Editing an antibody against a Brevundimonas MmcQ/YjbR protein

The target is an MmcQ/YjbR family DNA-binding protein from Brevundimonas sp.: MTRDQMFACALEQPGAEDSTLHGGRCVRVRGHWIVNDSREPDALALALDHATVAFLMETEPAAYFQTPHFHGWPAVLVRYGVADPGRLREQIEKAWARRATKAQRRARGMD

The starting antibody Fv, numbered sequentially along each chain, is: VH: QVQLVESGGGSVQPGRSLRLSCEASGFTLGKHGMHWVRQPPGKGLEWVSSIFKYLGVTAYADSVKGRFTISRDNARNSLYLQMNSLRLEDTAFYYCAKLPVSSKNSPNDNDYWGQGTLVTVSS VL: QSVLTQPPSASGTPGQRVTISCSGSSSISRYFEAYWYQQLPGTAPKLLIYRNDQRPSGVPDRFSGSRSGTSASLAISGLRSEDEADYYCAAFDYRGNFGAVFGTGTKVTVL

Folding the sequences together gives this model.
Amino acid sequence: MTRDQMFACALEQPGAEDSTLHGGRCVRVRGHWIVNDSREPDALALALDHATVAFLMETEPAAYFQTPHFHGWPAVLVRYGVADPGRLREQIEKAWARRATKAQRRARGMD
Amino acid sequence: QVQLVESGGGSVQPGRSLRLSCEASGFTLGKHGMHWVRQPPGKGLEWVSSIFKYLGVTAYADSVKGRFTISRDNARNSLYLQMNSLRLEDTAFYYCAKLPVSSKNSPNDNDYWGQGTLVTVSS
Amino acid sequence: QSVLTQPPSASGTPGQRVTISCSGSSSISRYFEAYWYQQLPGTAPKLLIYRNDQRPSGVPDRFSGSRSGTSASLAISGLRSEDEADYYCAAFDYRGNFGAVFGTGTKVTVL
């Protein structure tokens, strides 16, 4: 996925809002960012949980990484054009689900 | 060269505990995700637990969550599985494994498995 | 619960082609990457195929893997008596608890 495709994927989610964070573009759900521009020229930040971050970096290290800035945070950097688009879409949906309402998660079988 | 050796299996009654050990040689265990996989005699493979490189984050199958604890000791290059409140359905061969990562540039991206240690839970 | 379903058995004569299917339950990602393991009697599993269709060093090219839709397939061409074993598909569960999911297993018999 390109940067624009990742933002489009996040904005397709119910209740997702186009916003800004520190001068970059982000997508928010109920006020919390889920996808955010990063200082890395070739990657976006994706807000997840520690277990998902650990799993993605372990199993797909070419696509998912952290800089020292992010170490220990529940967020991962995603390189443009490297991750499988279908699996990355599922991770963006997971980032959304962490911030979505209980009703929205239940409608997707994600509760 | 690369070797994983499990130990600590045995026969116990339901409700008791066992601790499995897995000693690695030929690679640094703490630089990789490590896994426990079990196989009941004559049956299929079942993932049990994982410990990841990043922050030592752990994951568990629903069937063992709250009863089993995976850990590692990097100084001893060893992986452990503490199994509490054992049930009849926990009877299996338990394998220690390093599973392959998703990397297109690794010609040595193989798995490594131990030979397994038998845990029998019976009354 | 995430499940990968395989036929319980398959058979062929020496030189034939045998295929083994692997179908994901609705709870597993439809974008899973399939791994295939061979287990000879009394031994630990051994990787045959990773990332759907890649062979590790030392695995003969008569073993091949593919994906279509929510299913994966292992093919054994030029069947040999030493191929008599149990075969498991596997995947990492990106949507669930981040463990590996193993298929139900297929016993291959060489007639």
């Amino acid at each position: 996925m390109t940067r624009d495709q990742m933002f489009a994927c996040a904005l397709e989610q119910p209740g997702a809002e186009d916003s800004t964070l520190h001068g970059g573009r982000c997508v928010r759900v109920r006020g919390h960012w889920i996808v955010n521009d990063s200082r890395e020229p070739d990657a976006l930040a994706l807000a997840l949980d520690h277990a998902t971050v650990a799993f993605l970096m372990e199993t797909e290290p070419a696509a998912y990484f952290q800089t020292p800035h992010f170490h220990g945070w529940p967020a991962v950097l995603v390189r443009y054009g490297v991750a499988d688009p279908g699996r990355l879409r599922e991770q963006i949906e997971k980032a959304w689900a962490r911030r979505a309402t209980k009703a929205q998660r239940r409608a997707r079988g994600m509760d | 060269q690369v070797q994983l050796v499990e130990s600590g299996g045995g026969s116990v009654q339901p409700g008791r505990s066992l601790r499995l050990s897995c000693e690695a040689s030929g690679f640094t265990l703490g630089k990789h995700g490590m896994h426990w996989v079990r196989q009941p005699p004559g049956k299929g493979l079942e993932w049990v637990s994982s410990i990841f490189k990043y922050l030592g984050v752990t994951a568990y199958a629903d069937s063992v969550k709250g009863r089993f604890t995976i850990s590692r000791d990097n100084a001893r290059n060893s992986l452990y599985l503490q199994m509490n409140s054992l049930r009849l359905e926990d009877t299996a061969f338990y394998y220690c494994a390093k599973l392959p990562v998703s990397s297109k540039n690794s010609p040595n991206d193989n798995d490594y498995w131990g030979q397994g240690t038998l845990v029998t839970v019976s009354s | 619960q995430s499940v990968l379903t395989q036929p319980p058995s398959a058979s062929g004569t020496p030189g034939q082609r045998v295929t083994i299917s692997c179908s994901g339950s609705s709870s597993i990602s439809r974008y899973f990457e399939a791994y295939w393991y061979q287990q000879l009697p009394g031994t630990a599993p051994k990787l045959l195929i990773y990332r759907n269709d890649q062979r590790p060093s030392g695995v003969p090219d008569r073993f091949s893997g593919s994906r279509s839709g929510t299913s994966a397939s292992l093919a054994i061409s030029g069947l040999r008596s030493e191929d008599e074993a149990d075969y498991y598909c596997a995947a990492f569960d990106y949507r669930g608890n981040f463990g590996a999911v193993f298929g139900t297993g297929t016993k291959v018999t060489v007639l």

Every structure and binding effect described here is a computational prediction, not a measurement.

True or false: heavy p.Val57Ile with light p.Glu33Trp costs the antibody some predicted binding? Heavy Val57 rests against target His50, Ala51 and Ala54, while light Glu33 forms a salt bridge with target Arg87.

Result: False; predicted binding improves, and this design becomes the parent sequence, the base for further edits. Heavy Ile57 keeps the same neighbours, and light Trp33 lies against target Glu60 and Arg87. The extra nonpolar surface may outweigh the lost salt bridge.

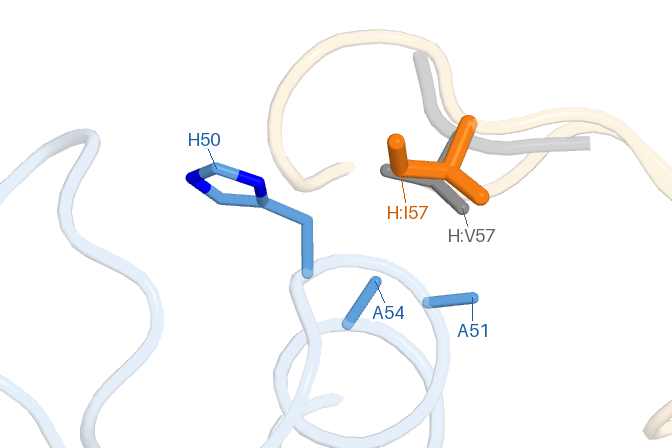
Heavy p.Val57Ile, old side chain gray and new orange, beside target His50, Ala51 and Ala54 in blue. Here and below, any dashes link polar atoms that lie close in one sampled model; the text counts only contacts that most of the models share.

Is computed binding increased, decreased or unchanged by heavy p.Tyr54Ser with light p.Arg95Tyr? Heavy Tyr54 contacts target Val53, Ala54, Met57 and His71, and hydrogen-bonds to Gln66 and the Gly72 and Trp73 backbone. Light Arg95 pairs with target Glu90.

Result: Sharply decreased in the prediction, so the parent sequence stays. Heavy Ser54 only grazes target Ala54 and Met57, probably being too short for this site. Light Tyr95 reaches target Glu93 and Met110, apparently without compensating.

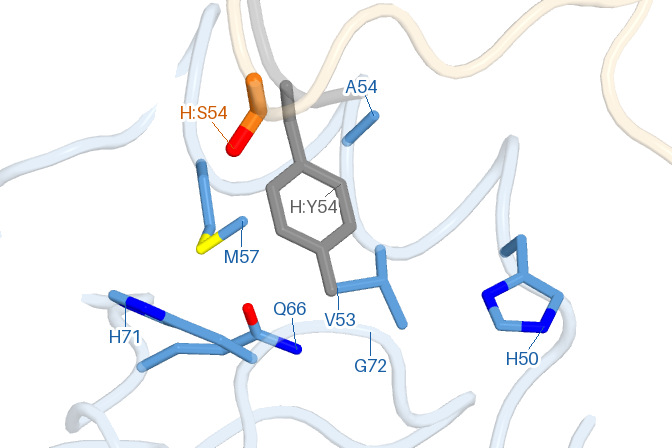
Heavy p.Tyr54Ser with target Val53, Ala54, Met57 and Gln66.

Does heavy p.Tyr54Phe with light p.Ser29Asn weaken or strengthen the predicted association? Heavy Tyr54 offers that site both a ring and a hydroxyl, and light Ser29 hydrogen-bonds to target Glu90.

Result: It greatly weakens the modelled association and is dropped. Light Asn29 keeps its bond. Heavy Phe54 touches target Ala54, Met57 and Glu58 but makes no hydrogen bonds, suggesting that a ring alone is insufficient.

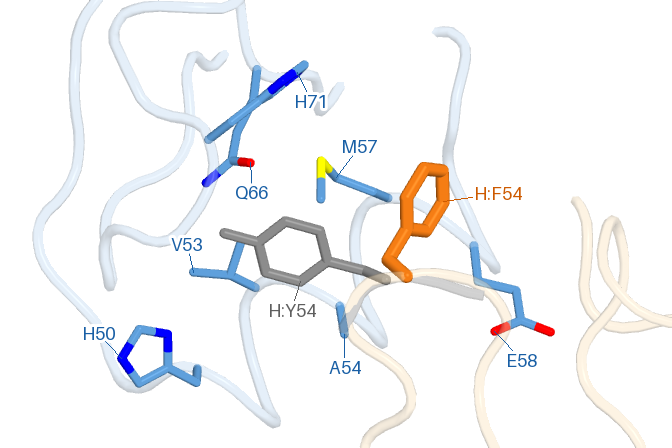
Heavy p.Tyr54Phe with target Ala54, Met57, Glu58 and Gln66.

Is a design with heavy p.Gly33His and light p.Tyr31Thr predicted to bind less well than the parent sequence? Heavy Gly33 makes a backbone hydrogen bond to target Glu58, and light Tyr31 covers target Gly86, Arg87 and Glu90.

Result: Yes, far less well by prediction, and neither edit is kept. No reliable bound structure emerges, so contacts cannot explain why. Histidine might crowd a space that suits glycine.

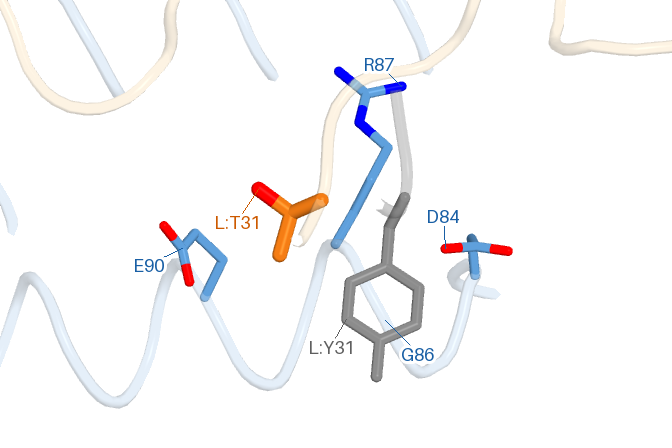
Light p.Tyr31Thr with target Gly86, Arg87 and Glu90.

Would you expect heavy p.His32Asn with heavy p.Phe52Arg to destabilise the complex? Heavy His32 skims target Glu58, while heavy Phe52 sits on target Ala54, Phe55 and Glu58.

Result: Yes, predicted stability falls steeply, and both edits are discarded. The antibody cannot be placed with confidence, though a charge plausibly fits this largely nonpolar patch poorly.

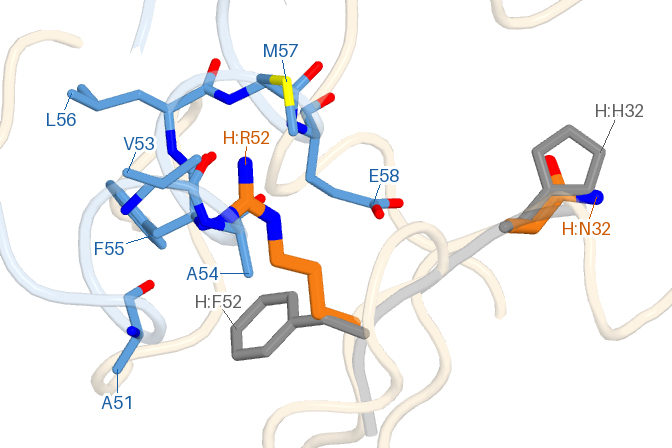
Heavy p.Phe52Arg and p.His32Asn, overlaid on the parent's pose, with target Ala54, Phe55 and Glu58.

True or false: heavy p.Ser102Glu with light p.Phe92Pro sacrifices some predicted binding? Heavy Ser102 bonds backbone to backbone with target Thr59, and light Phe92 contacts target Phe55 and Thr59.

Result: True, computed binding drops, and the parent sequence stands. Heavy Glu102 only brushes target Thr59 through Ala62, and light Pro92 retains just target Phe55. Losing both holds on Thr59 may be responsible.

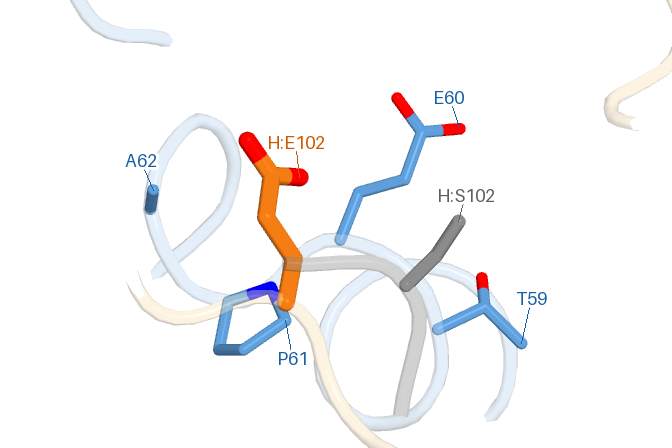
Heavy p.Ser102Glu with target Thr59, Glu60, Pro61 and Ala62.

How would you classify predicted binding after heavy p.Ile57Leu and heavy p.Val101Thr: increased, decreased or unchanged? Heavy Ile57 meets target His50, Ala51 and Ala54, and heavy Val101 meets target Pro61.

Result: Decreased, as modelled, so neither stays. Heavy Leu57 loses target Ala51, and heavy Thr101 gives up target Pro61. Both edits seem to thin the nonpolar packing.

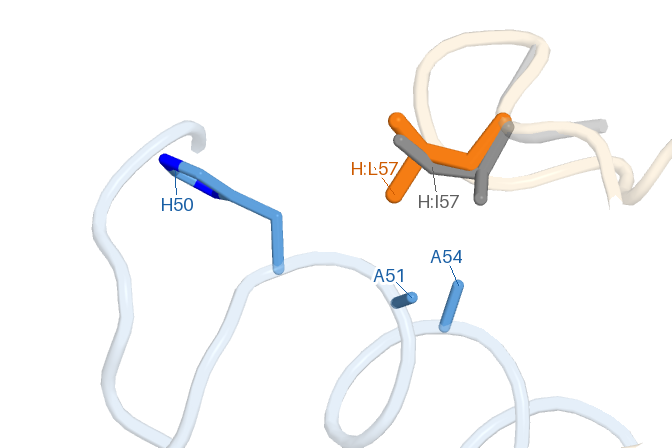
Heavy p.Ile57Leu with target His50, Ala51 and Ala54.

Do light p.Gly96Trp and light p.Phe98Val weaken or strengthen the modelled association? Light Gly96 has no lasting contact, and light Phe98 lies on target Ala51, Thr52 and Phe55.

Result: They strengthen the predicted association and join the parent sequence. Light Val98 keeps all those partners, while light Trp96 spreads across target Glu93, Lys94, Ala97, Arg108 and Met110. Its broad ring probably buries additional surface, although neither edit is tested alone.

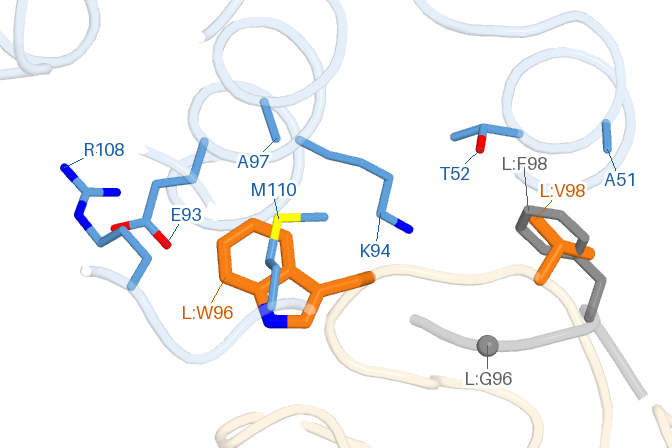
Light p.Phe98Val and p.Gly96Trp with target Ala51, Thr52, Lys94, Ala97 and Met110.

With heavy p.Ile57Leu and light p.Ser29Gln, is the antibody expected to bind less well? Heavy Ile57 still touches the patch around target Ala51, and light Ser29 bonds to target Glu90.

Result: Yes, computed binding is much poorer, and the design is set aside. Heavy Leu57 again misses target Ala51, and light Gln29 touches target Glu90 without hydrogen bonding. Branching and length may both matter.

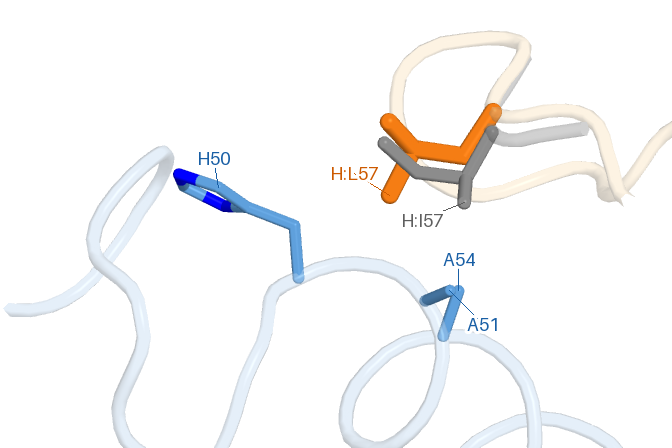
Heavy p.Ile57Leu beside target His50, Ala51 and Ala54.

Would heavy p.Phe52Tyr, light p.Ser29Tyr and light p.Trp96Arg destabilise the modelled complex? The old residues respectively engage target Ala54 and Phe55, Glu90, and the patch around Ala97.

Result: Yes, severely in the model, so none is retained. Heavy Tyr52 keeps its neighbours and adds target Glu58, but light Tyr29 and Arg96 hold no steady contact. Those light chain losses are the likelier cause.

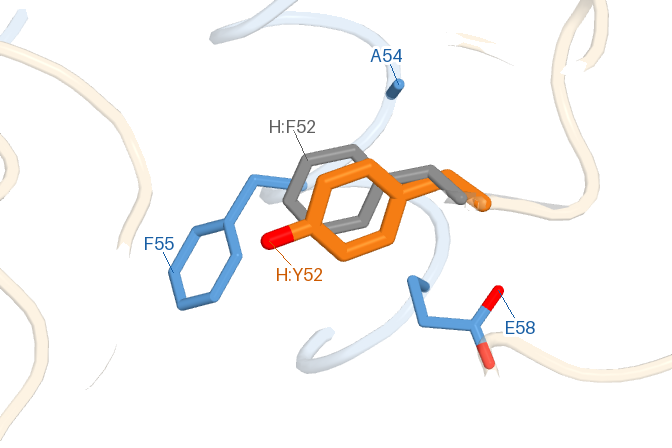
Heavy p.Phe52Tyr with target Ala54, Phe55 and Glu58.

True or false: heavy p.Phe52Arg, light p.Tyr31Leu and light p.Asp93Asn are expected to cost binding? Heavy Phe52 contacts target Ala54 and Phe55. Light Tyr31 lies against target Arg87, with which light Asp93 forms a salt bridge.

Result: True, the predicted loss is large, and the parent sequence remains. There is no trustworthy pose to explain it, though removing two rings and a charge pair could all contribute.

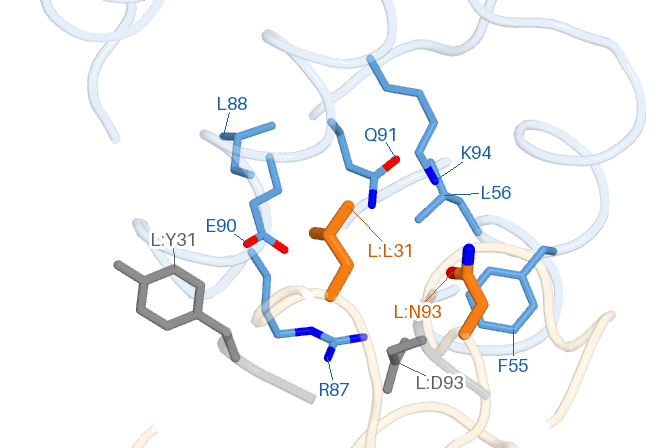
Light p.Tyr31Leu and p.Asp93Asn, overlaid on the parent's pose, with target Phe55, Arg87 and Glu90.

Do heavy p.Phe52Met, p.Leu55Ala and p.Val101Thr leave computed binding increased, decreased or unchanged? Heavy Phe52 covers target Ala54 and Phe55, heavy Leu55 grazes target His50, His71 and Gly72, and heavy Val101 now meets target Glu58 and Thr59.

Result: Greatly decreased by prediction, so all are dropped. Heavy Met52 keeps its partners, but heavy Ala55 and Thr101 contribute little contact. Unedited heavy Tyr54 loses target Val53 and Gln66, suggesting that its neighbours help position it.

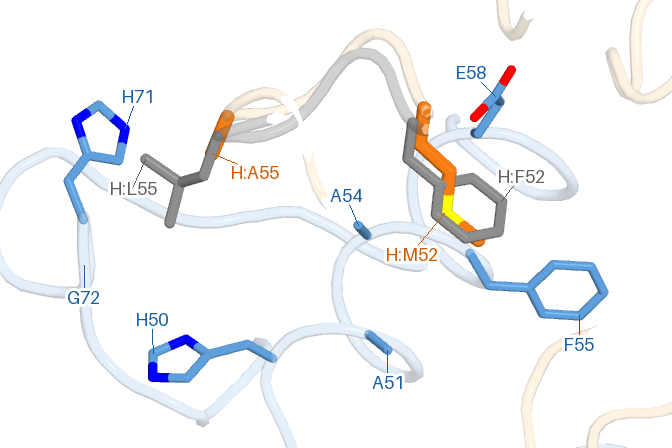
Heavy p.Phe52Met and p.Leu55Ala with target Ala54, Phe55, His71 and Gly72.

Does heavy p.Tyr54Arg with light p.Tyr31His weaken or strengthen the predicted association? Heavy Tyr54 hydrogen-bonds to target Gln66 and Gly72, and light Tyr31 covers target Gly86, Arg87 and Glu90.

Result: Neither; modelled binding is about the same, and the parent sequence is kept. Light His31 preserves the contacts. Heavy Arg54 lies along target Val53, Ala54 and Met57, bonding to Gln66 and the Trp73 backbone. Unlike serine or phenylalanine, arginine apparently supplies both reach and a polar tip.

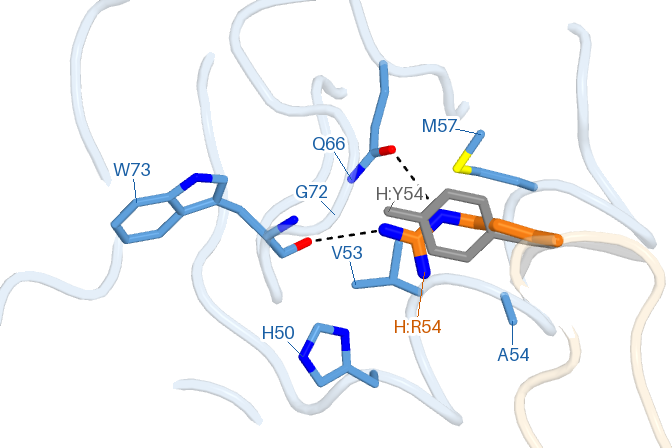
Heavy p.Tyr54Arg with target Met57, Gln66, Gly72 and Trp73.

Is a design carrying heavy p.Ser103Ile, light p.Tyr31His and light p.Tyr94Gln predicted to bind less well? Heavy Ser103 skims target Thr59 and Pro61, light Tyr31 sits around target Arg87, and light Tyr94 brushes target Lys94.

Result: No, it is predicted to bind better and becomes the parent sequence. Heavy Ile103 rests on target Pro61 and bonds backbone to backbone with Thr59. Light Gln94 gains a backbone hydrogen bond to target Lys94. Since light His31 keeps the same contacts, the other two edits may supply the gain.

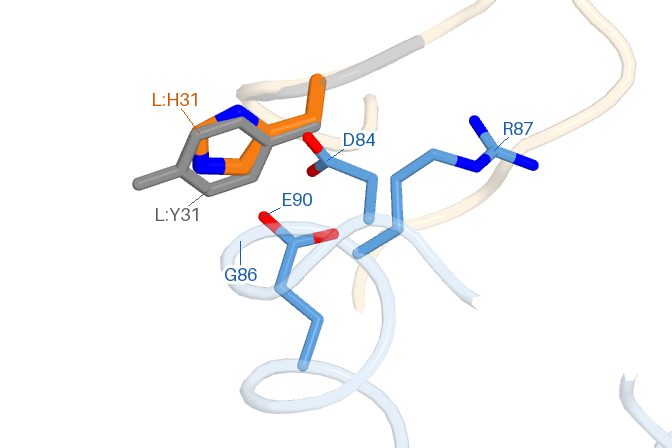
Light p.Tyr31His with target Gly86, Arg87 and Glu90.

Would you expect light p.Phe32Glu with light p.Phe92Tyr to destabilise the complex? Light Phe32 just reaches target Arg87, and light Phe92 contacts target Phe55.

Result: Yes, computed stability falls sharply, and neither is adopted. Light Tyr92 keeps its partner, but light Glu32 sits near target Glu90, and light Asp93 loses its salt bridge to target Arg87. Repulsion between the glutamates is a likely cause.

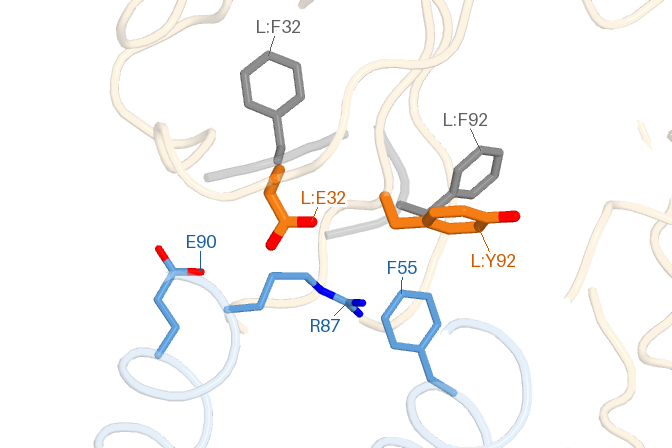
Light p.Phe32Glu and p.Phe92Tyr with target Phe55, Arg87 and Glu90.

True or false: the reversions light p.His31Tyr and light p.Trp33Glu are expected to cost binding? Light His31 contacts target Gly86, Arg87 and Glu90, and light Trp33 contacts target Glu60 and Arg87.

Result: True, predicted binding declines, so the parent sequence holds. Light Tyr31 keeps the contacts, while light Glu33 finds no steady partner, not even its original salt bridge. This points to the lost tryptophan packing.

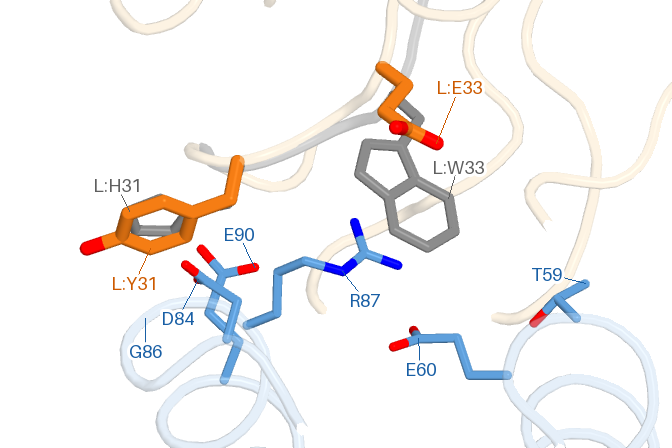
Light p.His31Tyr and p.Trp33Glu with target Glu60, Arg87 and Glu90.

The best design, predicted to bind far better than the start, carries heavy p.Val57Ile and p.Ser103Ile with light p.Tyr31His, p.Glu33Trp, p.Tyr94Gln, p.Gly96Trp and p.Phe98Val: VH: QVQLVESGGGSVQPGRSLRLSCEASGFTLGKHGMHWVRQPPGKGLEWVSSIFKYLGITAYADSVKGRFTISRDNARNSLYLQMNSLRLEDTAFYYCAKLPVSIKNSPNDNDYWGQGTLVTVSS VL: QSVLTQPPSASGTPGQRVTISCSGSSSISRHFWAYWYQQLPGTAPKLLIYRNDQRPSGVPDRFSGSRSGTSASLAISGLRSEDEADYYCAAFDQRWNVGAVFGTGTKVTVL

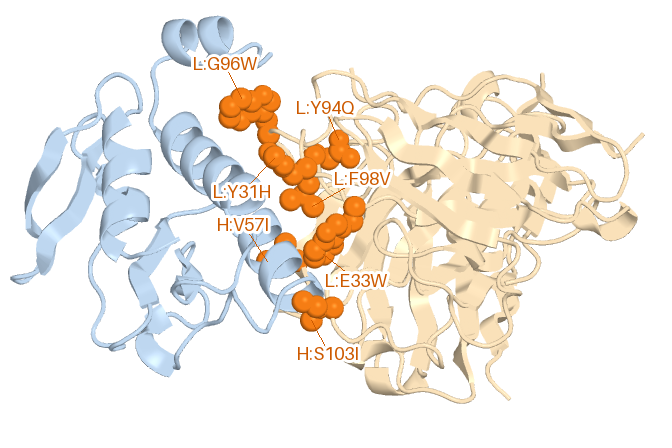
The final complex, target pale blue and antibody pale orange, with changed side chains as orange spheres.

What does this target want? Edits always come in groups here, so individual preferences are inferences. Along the target helix from His50 to Thr59, the predictions favor nonpolar packing from heavy Phe52 and Ile57 and light Phe92 and Val98, with heavy Ile103 on nearby target Pro61. At heavy position 54 they favor a long side chain that also hydrogen-bonds to target Gln66, either tyrosine or arginine.

Around target Arg87 to Ala97, they favor tryptophans at light 33 and 96, histidine or tyrosine at light 31, a small hydrogen-bonding serine at light 29, and aspartate at light 93. They argue against replacing heavy Phe52, shortening heavy 54 or removing its polar tip, using leucine at heavy 57, and placing a negative charge at light 32 beside target Glu90.